Engineer: The target is a DUF1643 domain-containing protein from Bacillales: MFDSSSELDCKYRYLLKCDWDISLPKVTFVMLNPSVADTNICDPTLSRCINYAKKWGYGGINAVNLFAYISTDPKQLKKKTDPVGKLNDKYIIEAVEDSKLVVFAWGTEYGKLNNRNRKVVALLKTYKPHCLKKTKDGDPSHPLYLSKDLTPISY
The starting binder is a nanobody, with both chains numbered sequentially: QVQLVESGGGVVQAGGSLRLSCAASGSIDDLDVIAWYRQAPGNVRRLVAAILIEYNITNYEDSVRGRFTISRDNAENTVSLQMNSLKPEDTAIYYCNVTLVDDESGDITDSWGQGTQVTVSS

In silico complex, binder last:
């Protein structure tokens, strides 16, 4: 059984937490954007992140995003005046402070919108960020459809 | 381009204290991250402490947590590193580092000072 919670603000989801062993440290995953508003939906991406964290010996995850705007279609991010959300950087920083490992996993293409990927990389560089895999263009790969046996590498 | 000047280094006995200061050529309120790194002889440069300026959040390498404090002084436009309970292992050149991303261009400024020597004698 997982303890889970989310931080919501109408059209934004800033943080989703899932804990299964509070005695162990947590992993923060930084992804592209949330596709659903709450914690009640079984999400293949979230499930993969949880399984990685369990295999690595962690007791929970924090899921945060480059853009907090909720959309199942990342193309919608380009149409929004503020896809990041006013509180997003605050929640990202709080999540990484609450964890012992930070993993970038926002995938190809859309992280570059408004130079957002570069801002987050700079903001978090002192937290020694990792990723699962780098794409040929240097983006941190999305967790879905990767080998379930990966270990984090320095980003 | 941000110019940085460190000061406050020197020689101190184990158990002593020093306060390093980093002055920046522009307003520190315009920067994203200010950090202190150190480099001991024969080693790579390693993070000591950082402050995320907009949020006033600090983080520390585990070996210095509880002994060192990073803080800012907006009136003096400086960031300081108060180093207490110094150990011989803290001997290193300490560097100030600033980082910012230009929101329009995406260009990253990543600037380093020239360093200040800290020597802790036993």
């Amino acid at each position: 059984m997982f303890d889970s919670s989310s931080e919501l603000d109408c059209k934004y989801r800033y943080l989703l937490k899932c804990d299964w062993d509070i005695s162990l440290p947590k992993v923060t995953f930084v992804m592209l954007n949330p596709s659903v508003a709450d914690t009640n939906i079984c999400d293949p991406t979230l499930s993969r992140c949880i399984n990685y964290a369990k295999k690595w010996g962690y007791g929970g995850i924090n899921a945060v995003n480059l853009f907090a705007y909720i959309s199942t279609d990342p193309k919608q991010l380009k149409k929004k005046t503020d896809p990041v959300g006013k509180l997003n950087d605050k929640y990202i920083i709080e999540a990484v402070e609450d964890s012992k490992l930070v993993v970038f996993a926002w995938g190809t293409e859309y992280g570059k919108l408004n130079n957002r990927n570069r801002k987050v990389v700079a903001l978090l560089k002192t937290y020694k960020p990792h990723c699962l895999k780098k794409t040929k263009d240097g983006d941190p790969s999305h967790p879905l459809y990767l080998s379930k046996d990966l270990t984090p590498i320095s980003y | 381009q941000v110019q940085l000047v460190e000061s406050g280094g020197g020689v101190v006995q184990a158990g002593g204290s020093l306060r390093l200061s980093c002055a920046a050529s522009g307003s520190i309120d315009d920067l994203d991250v200010i950090a202190w790194y150190r480099q001991a002889p024969g080693n790579v440069r390693r993070l000591v402490a950082a402050i995320l300026i907009e949020y006033n959040i600090t983080n520390y390498e585990d070996s210095v947590r509880g002994r060192f404090t990073i803080s800012r002084d907006n009136a003096e436009n400086t960031v300081s590193l108060q180093m207490n309970s110094l150990k011989p292992e803290d001997t290193a050149i300490y560097y100030c580092n600033v980082t910012l991303v230009d929101d329009e261009s995406g260009d990253i400024t990543d600037s380093w000072g020239q360093g200040t020597q800290v020597t802790v004698s036993s």
How does it sit?

Analyst: It lies across a largely helical patch. Its CDR2 meets the target's Asp89, Ile93, Glu97, Leu123, Thr126 and Tyr127, while CDR3 runs along the target from Asn115 to Lys125. Binder Asp32 and Asp110 form salt bridges with target Lys119 and Lys125, respectively. All structures and outcomes here are computed, with no experiment behind them. Each design is compared with the reference, the best so far.

Engineer: Would Tyr55Trp, Asn97Glu and Asp107Ser likely compromise the binder's hold?

Analyst: Yes, severely, in the prediction. In the reference, Tyr55 hydrogen-bonds to the target's Asp89 and leans on its Ile93, Asn97 hydrogen-bonds to its Lys125, and Asp107 grazes its Arg118. The variant cannot be placed reliably, so no single substitution can be blamed.

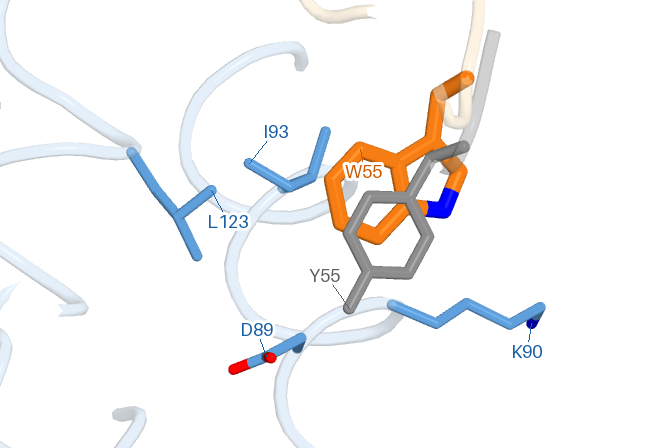
Tyr55Trp near target Asp89, Lys90, Ile93 and Leu123, with the old side chain gray, the new one orange and target residues blue. In every panel, a dashed line is a polar contact in that particular model; the description keeps to bonds found in a majority of the models.

Engineer: Is the design with Leu52Ile and Val101Leu predicted to bind more strongly?

Analyst: Yes, much more strongly, and it becomes the reference. In CDR2, Ile52 keeps only Ile93 of the target residues that leucine touched, giving up Leu123 and Tyr127. In CDR3, the longer Leu101 reaches the target's Arg118 as well as Lys119, plausibly covering their greasy stems. Binder Glu54 gains a salt bridge with that lysine, although it also nears the like-charged target Asp89. The credit cannot be divided.

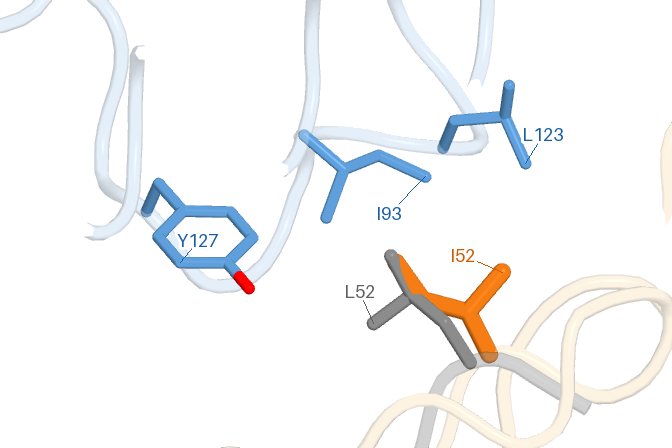
Leu52Ile with target Ile93, Leu123 and Tyr127.

Engineer: Does Ser105Leu make the association less stable?

Analyst: Yes, it is predicted to be far less stable. This CDR3 serine only brushes the target's Asn115, and leucine finds no lasting partner. The contacts don't explain so large a drop.

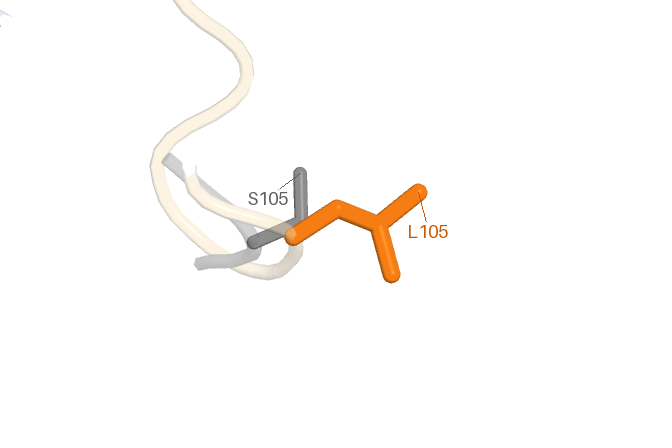
Ser105Leu, with no target residue close enough to draw.

Engineer: Would Gly106Gln loosen the hold?

Analyst: Yes, a large loss is expected. Glycine's backbone hydrogen-bonds to the target's Arg118, whereas glutamine rests against its Asn115 instead. Binder Asp103 also loses its backbone bond to that asparagine. The loop may need glycine's flexibility to align these bonds.

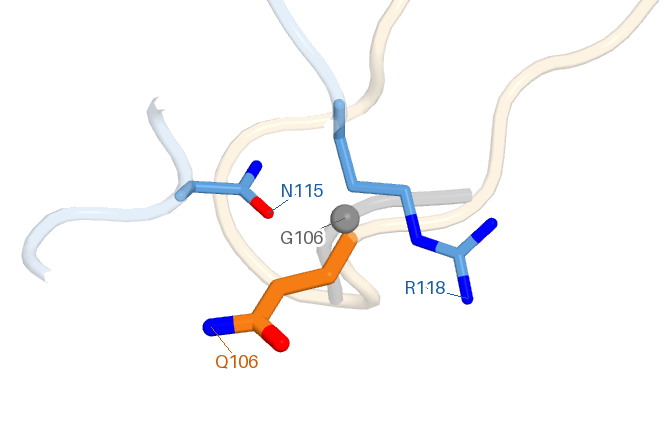
Gly106Gln with target Asn115 and Arg118.

Engineer: Do Asp32Glu, Ser105Thr and Asp107Glu give stronger predicted binding?

Analyst: Yes, it appears stronger, and all three are carried forward. In CDR1, the longer Glu32 keeps the salt bridge to target Lys119 and now nestles against that lysine and target Ala122. Thr105 still just skims the target's Asn115, and position 107 has no consistent contact either way. Binder Glu104 regains a backbone bond to Asn115. Glu32 is a plausible contributor, but it is not isolated.

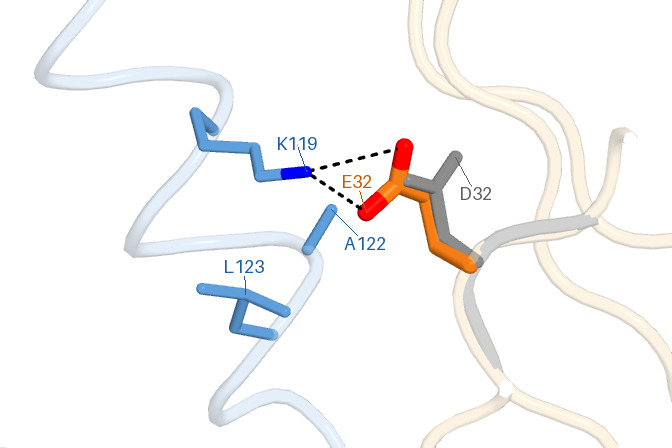
Asp32Glu with target Lys119, Ala122 and Leu123.

Engineer: Does Ile108Lys destabilize the complex?

Analyst: Yes, greatly, according to the prediction. This CDR3 isoleucine sits against the target's Arg118, Val121 and Ala122, and with lysine no dependable pose emerges. A positive charge probably suits this greasy spot poorly, especially beside an arginine.

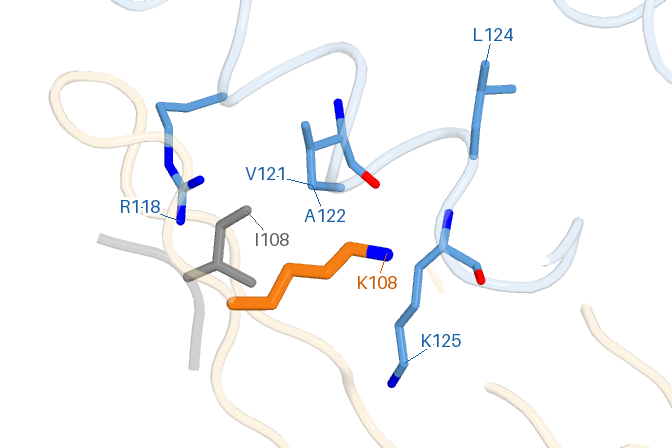
Ile108Lys laid onto the reference pose, near target Arg118, Val121, Ala122 and Lys125.

Engineer: Would Ile108Tyr compromise the hold?

Analyst: Yes, likely by a wide margin. Tyrosine sustains none of isoleucine's contacts, and the links from binder Glu32 to target Ala122 and binder Glu104 to target Asn115 vanish. Taken with lysine, this suggests the spot needs a compact hydrophobic shape.

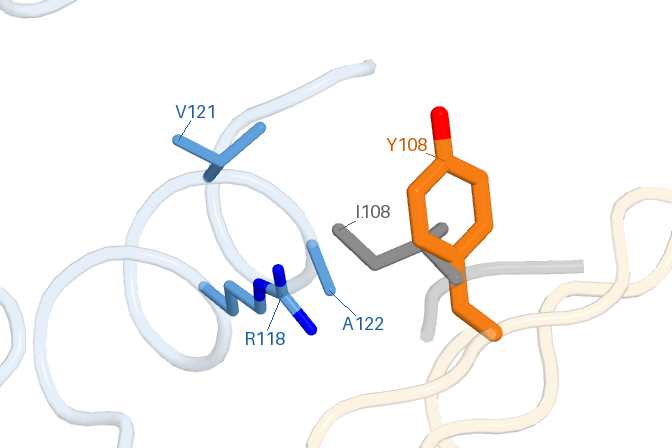
Ile108Tyr with target Arg118, Val121 and Ala122.

Engineer: Is the design with Tyr55Arg, Asn97Gln and Leu101Ser predicted to bind more strongly?

Analyst: No, it appears far weaker. The substitutions remove the ring lying on the target's Asp89, Lys90 and Ile93, lengthen a partner of its Lys125, and strip the leucine covering its Arg118 and Lys119. The resulting placement is too uncertain to show which matters.

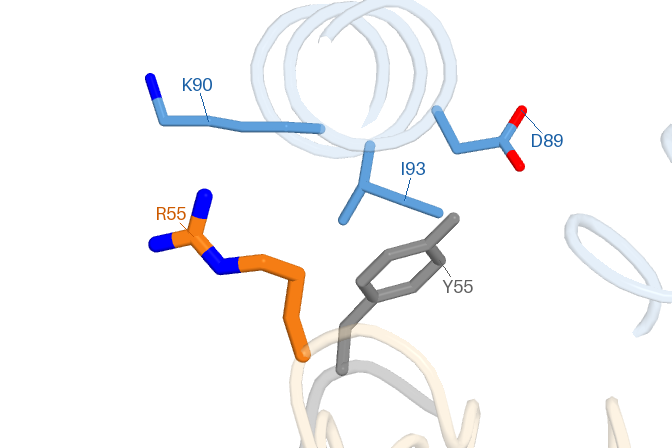
Tyr55Arg with target Asp89, Lys90 and Ile93.

Engineer: Does Ile57Arg make the association less stable?

Analyst: No, it is predicted to become more stable, giving a new reference. Like isoleucine, this CDR2 arginine lies against the target's Ile93, but it adds salt bridges to target Glu94 and Glu97. A long stem with a positive tip seems well matched to a hydrophobic spot bordered by acids. Binder Asn59 also gains a hydrogen bond to the backbone of target Thr126.

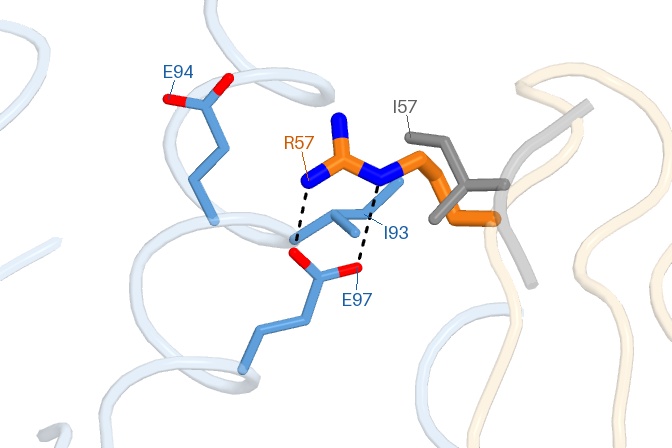
Ile57Arg with target Ile93, Glu94 and Glu97.

Engineer: Would Thr105Ser weaken the hold?

Analyst: Unlikely; it probably stays about the same, and the reference keeps threonine. Both residues only graze the target's Asn115. Given the leucine result, small and polar seems to be what counts here.

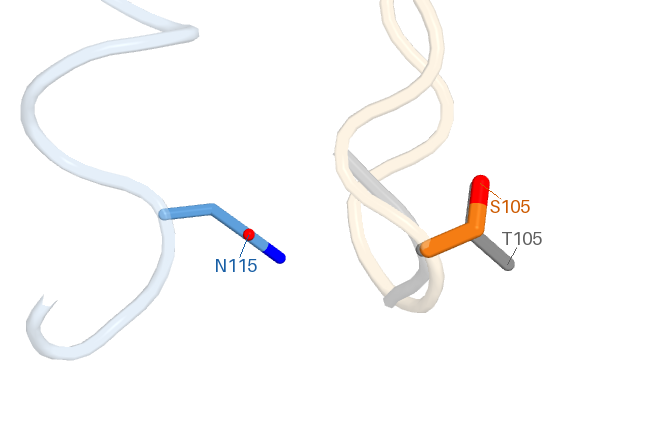
Thr105Ser with target Asn115.

Engineer: Do Leu101Arg, Gly106Glu and Ile108Gly strengthen predicted binding?

Analyst: No, it appears much weaker. Arg101 trades leucine's packing for a like charge near the target's Lys119, Glu106 loses the backbone bond to its Arg118, and Gly108 abandons the patch around its Val121. Any of these could hurt.

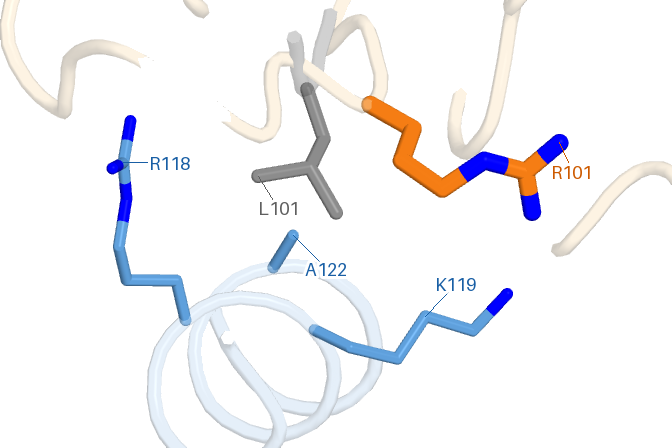
Leu101Arg with target Arg118, Lys119 and Ala122.

Engineer: Is the complex less stable with Asn59Trp?

Analyst: Yes, far less, as modelled. Tryptophan keeps this CDR2 position's contact with the target's Tyr127 but loses the hydrogen bond to the backbone of its Thr126. Binder Glu32 also slips off target Ala122, so the bulky ring may disturb the wider fit.

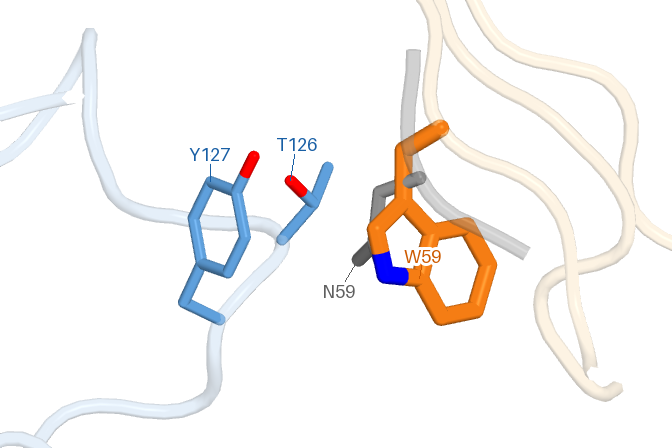
Asn59Trp with target Thr126 and Tyr127.

Engineer: Would Val33Gly, Glu104Arg and Gly106Val compromise the hold?

Analyst: Yes, a large loss is predicted. In the reference, CDR1's Val33 lightly touches the target's Ala122, Leu123 and Thr126, while Glu104 and Gly106 make backbone bonds to its Asn115 and Arg118. The variant has no trustworthy pose, leaving the cause open.

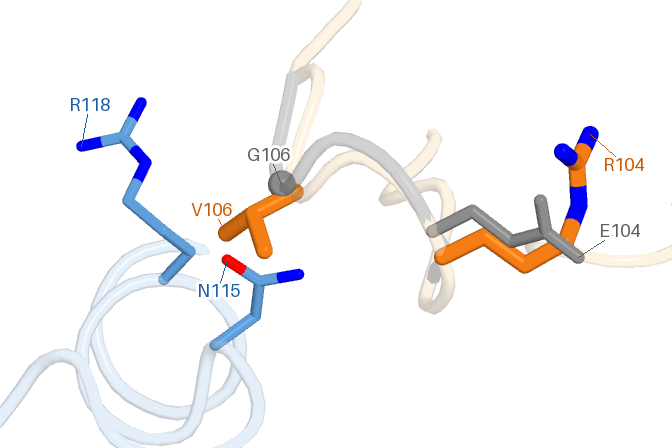
Gly106Val and Glu104Arg laid onto the reference pose, near target Asn115 and Arg118.

Engineer: Is the Glu32Gly design predicted to bind more strongly?

Analyst: No, it appears weaker. Glycine gives up both the salt bridge to target Lys119 and the packing around target Ala122, and hydrogen bonds from binder Asn59 and Glu104 disappear too. The acidic side chain seems to help anchor the binder.

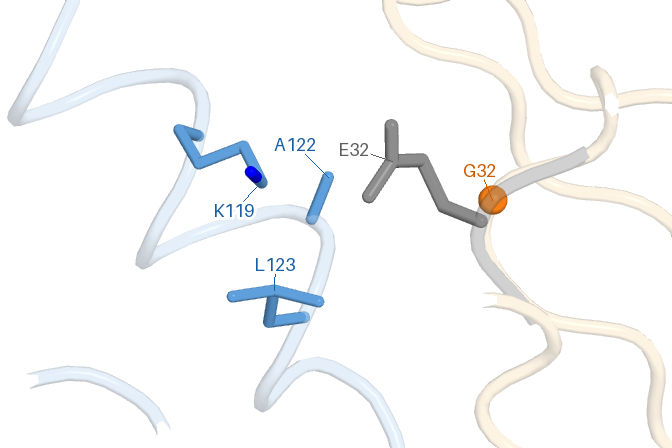
Glu32Gly with target Lys119, Ala122 and Leu123.

Engineer: Do Arg57Ile and Leu101Phe make the association less stable?

Analyst: Yes, it is predicted to be less stable. Ile57 keeps the target's Ile93 but forfeits the salt bridges to its Glu94 and Glu97. Phe101 adds target Ala122 to leucine's contacts. Undoing the arginine could account for the decline, so phenylalanine's own effect is unclear.

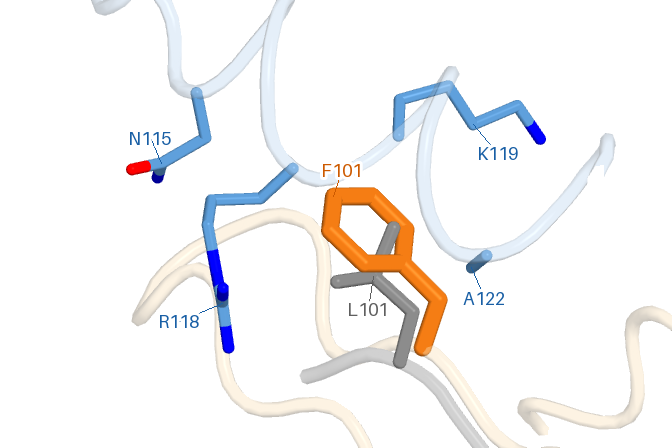
Leu101Phe with target Asn115, Arg118, Lys119 and Ala122.

Engineer: Would Val33His with Ala35Thr loosen the hold?

Analyst: Yes, probably a great deal. His33 turns valine's light touch into hydrogen bonds with the backbone of target Ala122 and Leu123, while position 35, also in CDR1, still just skims target Thr126. Binder Glu32, however, loses its packing against the target. The new bonds may come at the cost of crowding a neighbour.

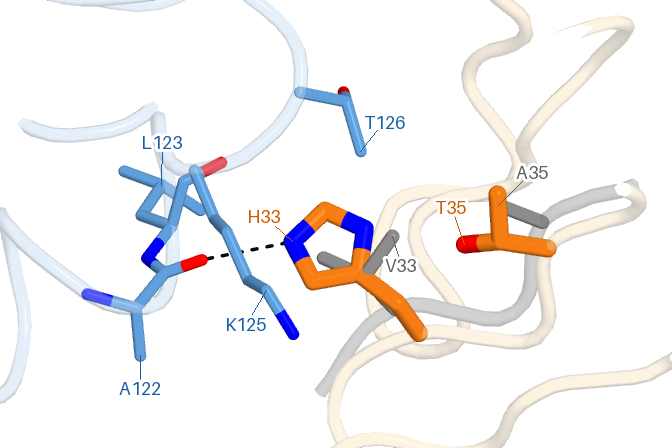
Val33His and Ala35Thr with target Ala122, Leu123, Lys125 and Thr126.

Engineer: Is stronger binding predicted with Val33Thr, Glu104Gln and Gly106Ser?

Analyst: No, it appears weaker. Thr33 settles against the target's Thr126, but Gln104 loses the backbone bond to its Asn115. Ser106 bonds to that asparagine instead of target Arg118, which it still touches. Binder Arg57 also loses its bridge to target Glu94. The losses seem to outweigh the gains, with no single culprit.

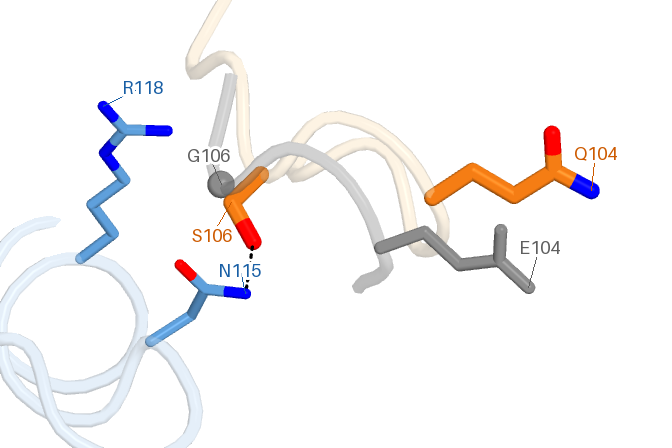
Gly106Ser and Glu104Gln with target Asn115 and Arg118.

Engineer: Do Val33Glu and Asp103Thr destabilize the complex?

Analyst: Yes, the predicted stability falls. Glu33 touches the target only faintly, approaching its Lys125 without forming a salt bridge, and Thr103 preserves the backbone bond to its Asn115. Binder Glu32 loses target Ala122. An unpaired charge at 33 may be costly, though the contacts explain little.

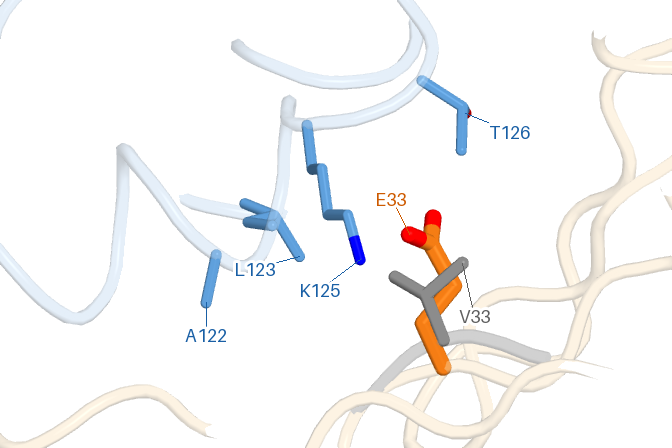
Val33Glu with target Ala122, Leu123, Lys125 and Thr126.

Engineer: Which design is best overall?

Analyst: The one carrying Asp32Glu, Leu52Ile, Ile57Arg, Val101Leu, Ser105Thr and Asp107Glu. It is predicted to bind far better than the start, with a confidently modelled interface.
Its sequence is: QVQLVESGGGVVQAGGSLRLSCAASGSIDDLEVIAWYRQAPGNVRRLVAAIIIEYNRTNYEDSVRGRFTISRDNAENTVSLQMNSLKPEDTAIYYCNVTLLDDETGEITDSWGQGTQVTVSS

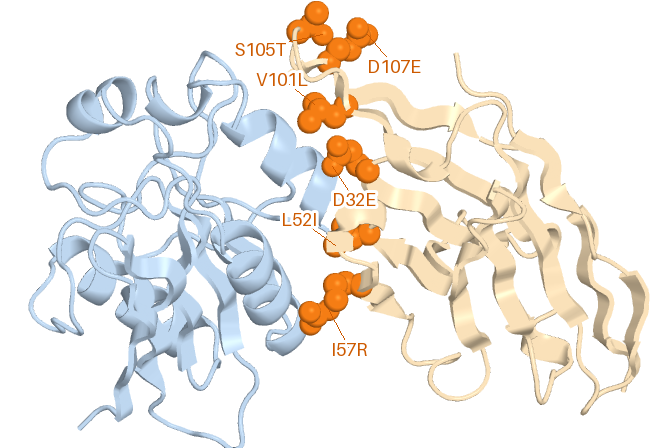
The final complex, target pale blue and binder pale orange, with side chains that differ from the start as orange spheres.

Engineer: What does this target want from a binder?

Analyst: The predictions favor hydrophobic contact bordered by complementary charges. Binder Ile52, Tyr55 and Arg57 cover the target's Ile93, with the arginine also pairing with its Glu94 and Glu97. Binder Glu32 and Asp110 supply acids for target Lys119 and Lys125. Leu101 and Ile108 provide aliphatic side chains along the target's helix from Arg118 to Ala122. Hydrogen bonds come from Asn59 and from the CDR3 backbone at 103, 104 and 106, with glycine preferred at 106 and a small polar residue at 105.

They disfavor lysine or tyrosine at 108, tryptophan at 59, leucine at 105, glutamine at 106 and glycine at 32. Positive charge at 101 and replacements for Val33 or Tyr55 also look unpromising, although those appear only in combination with other substitutions.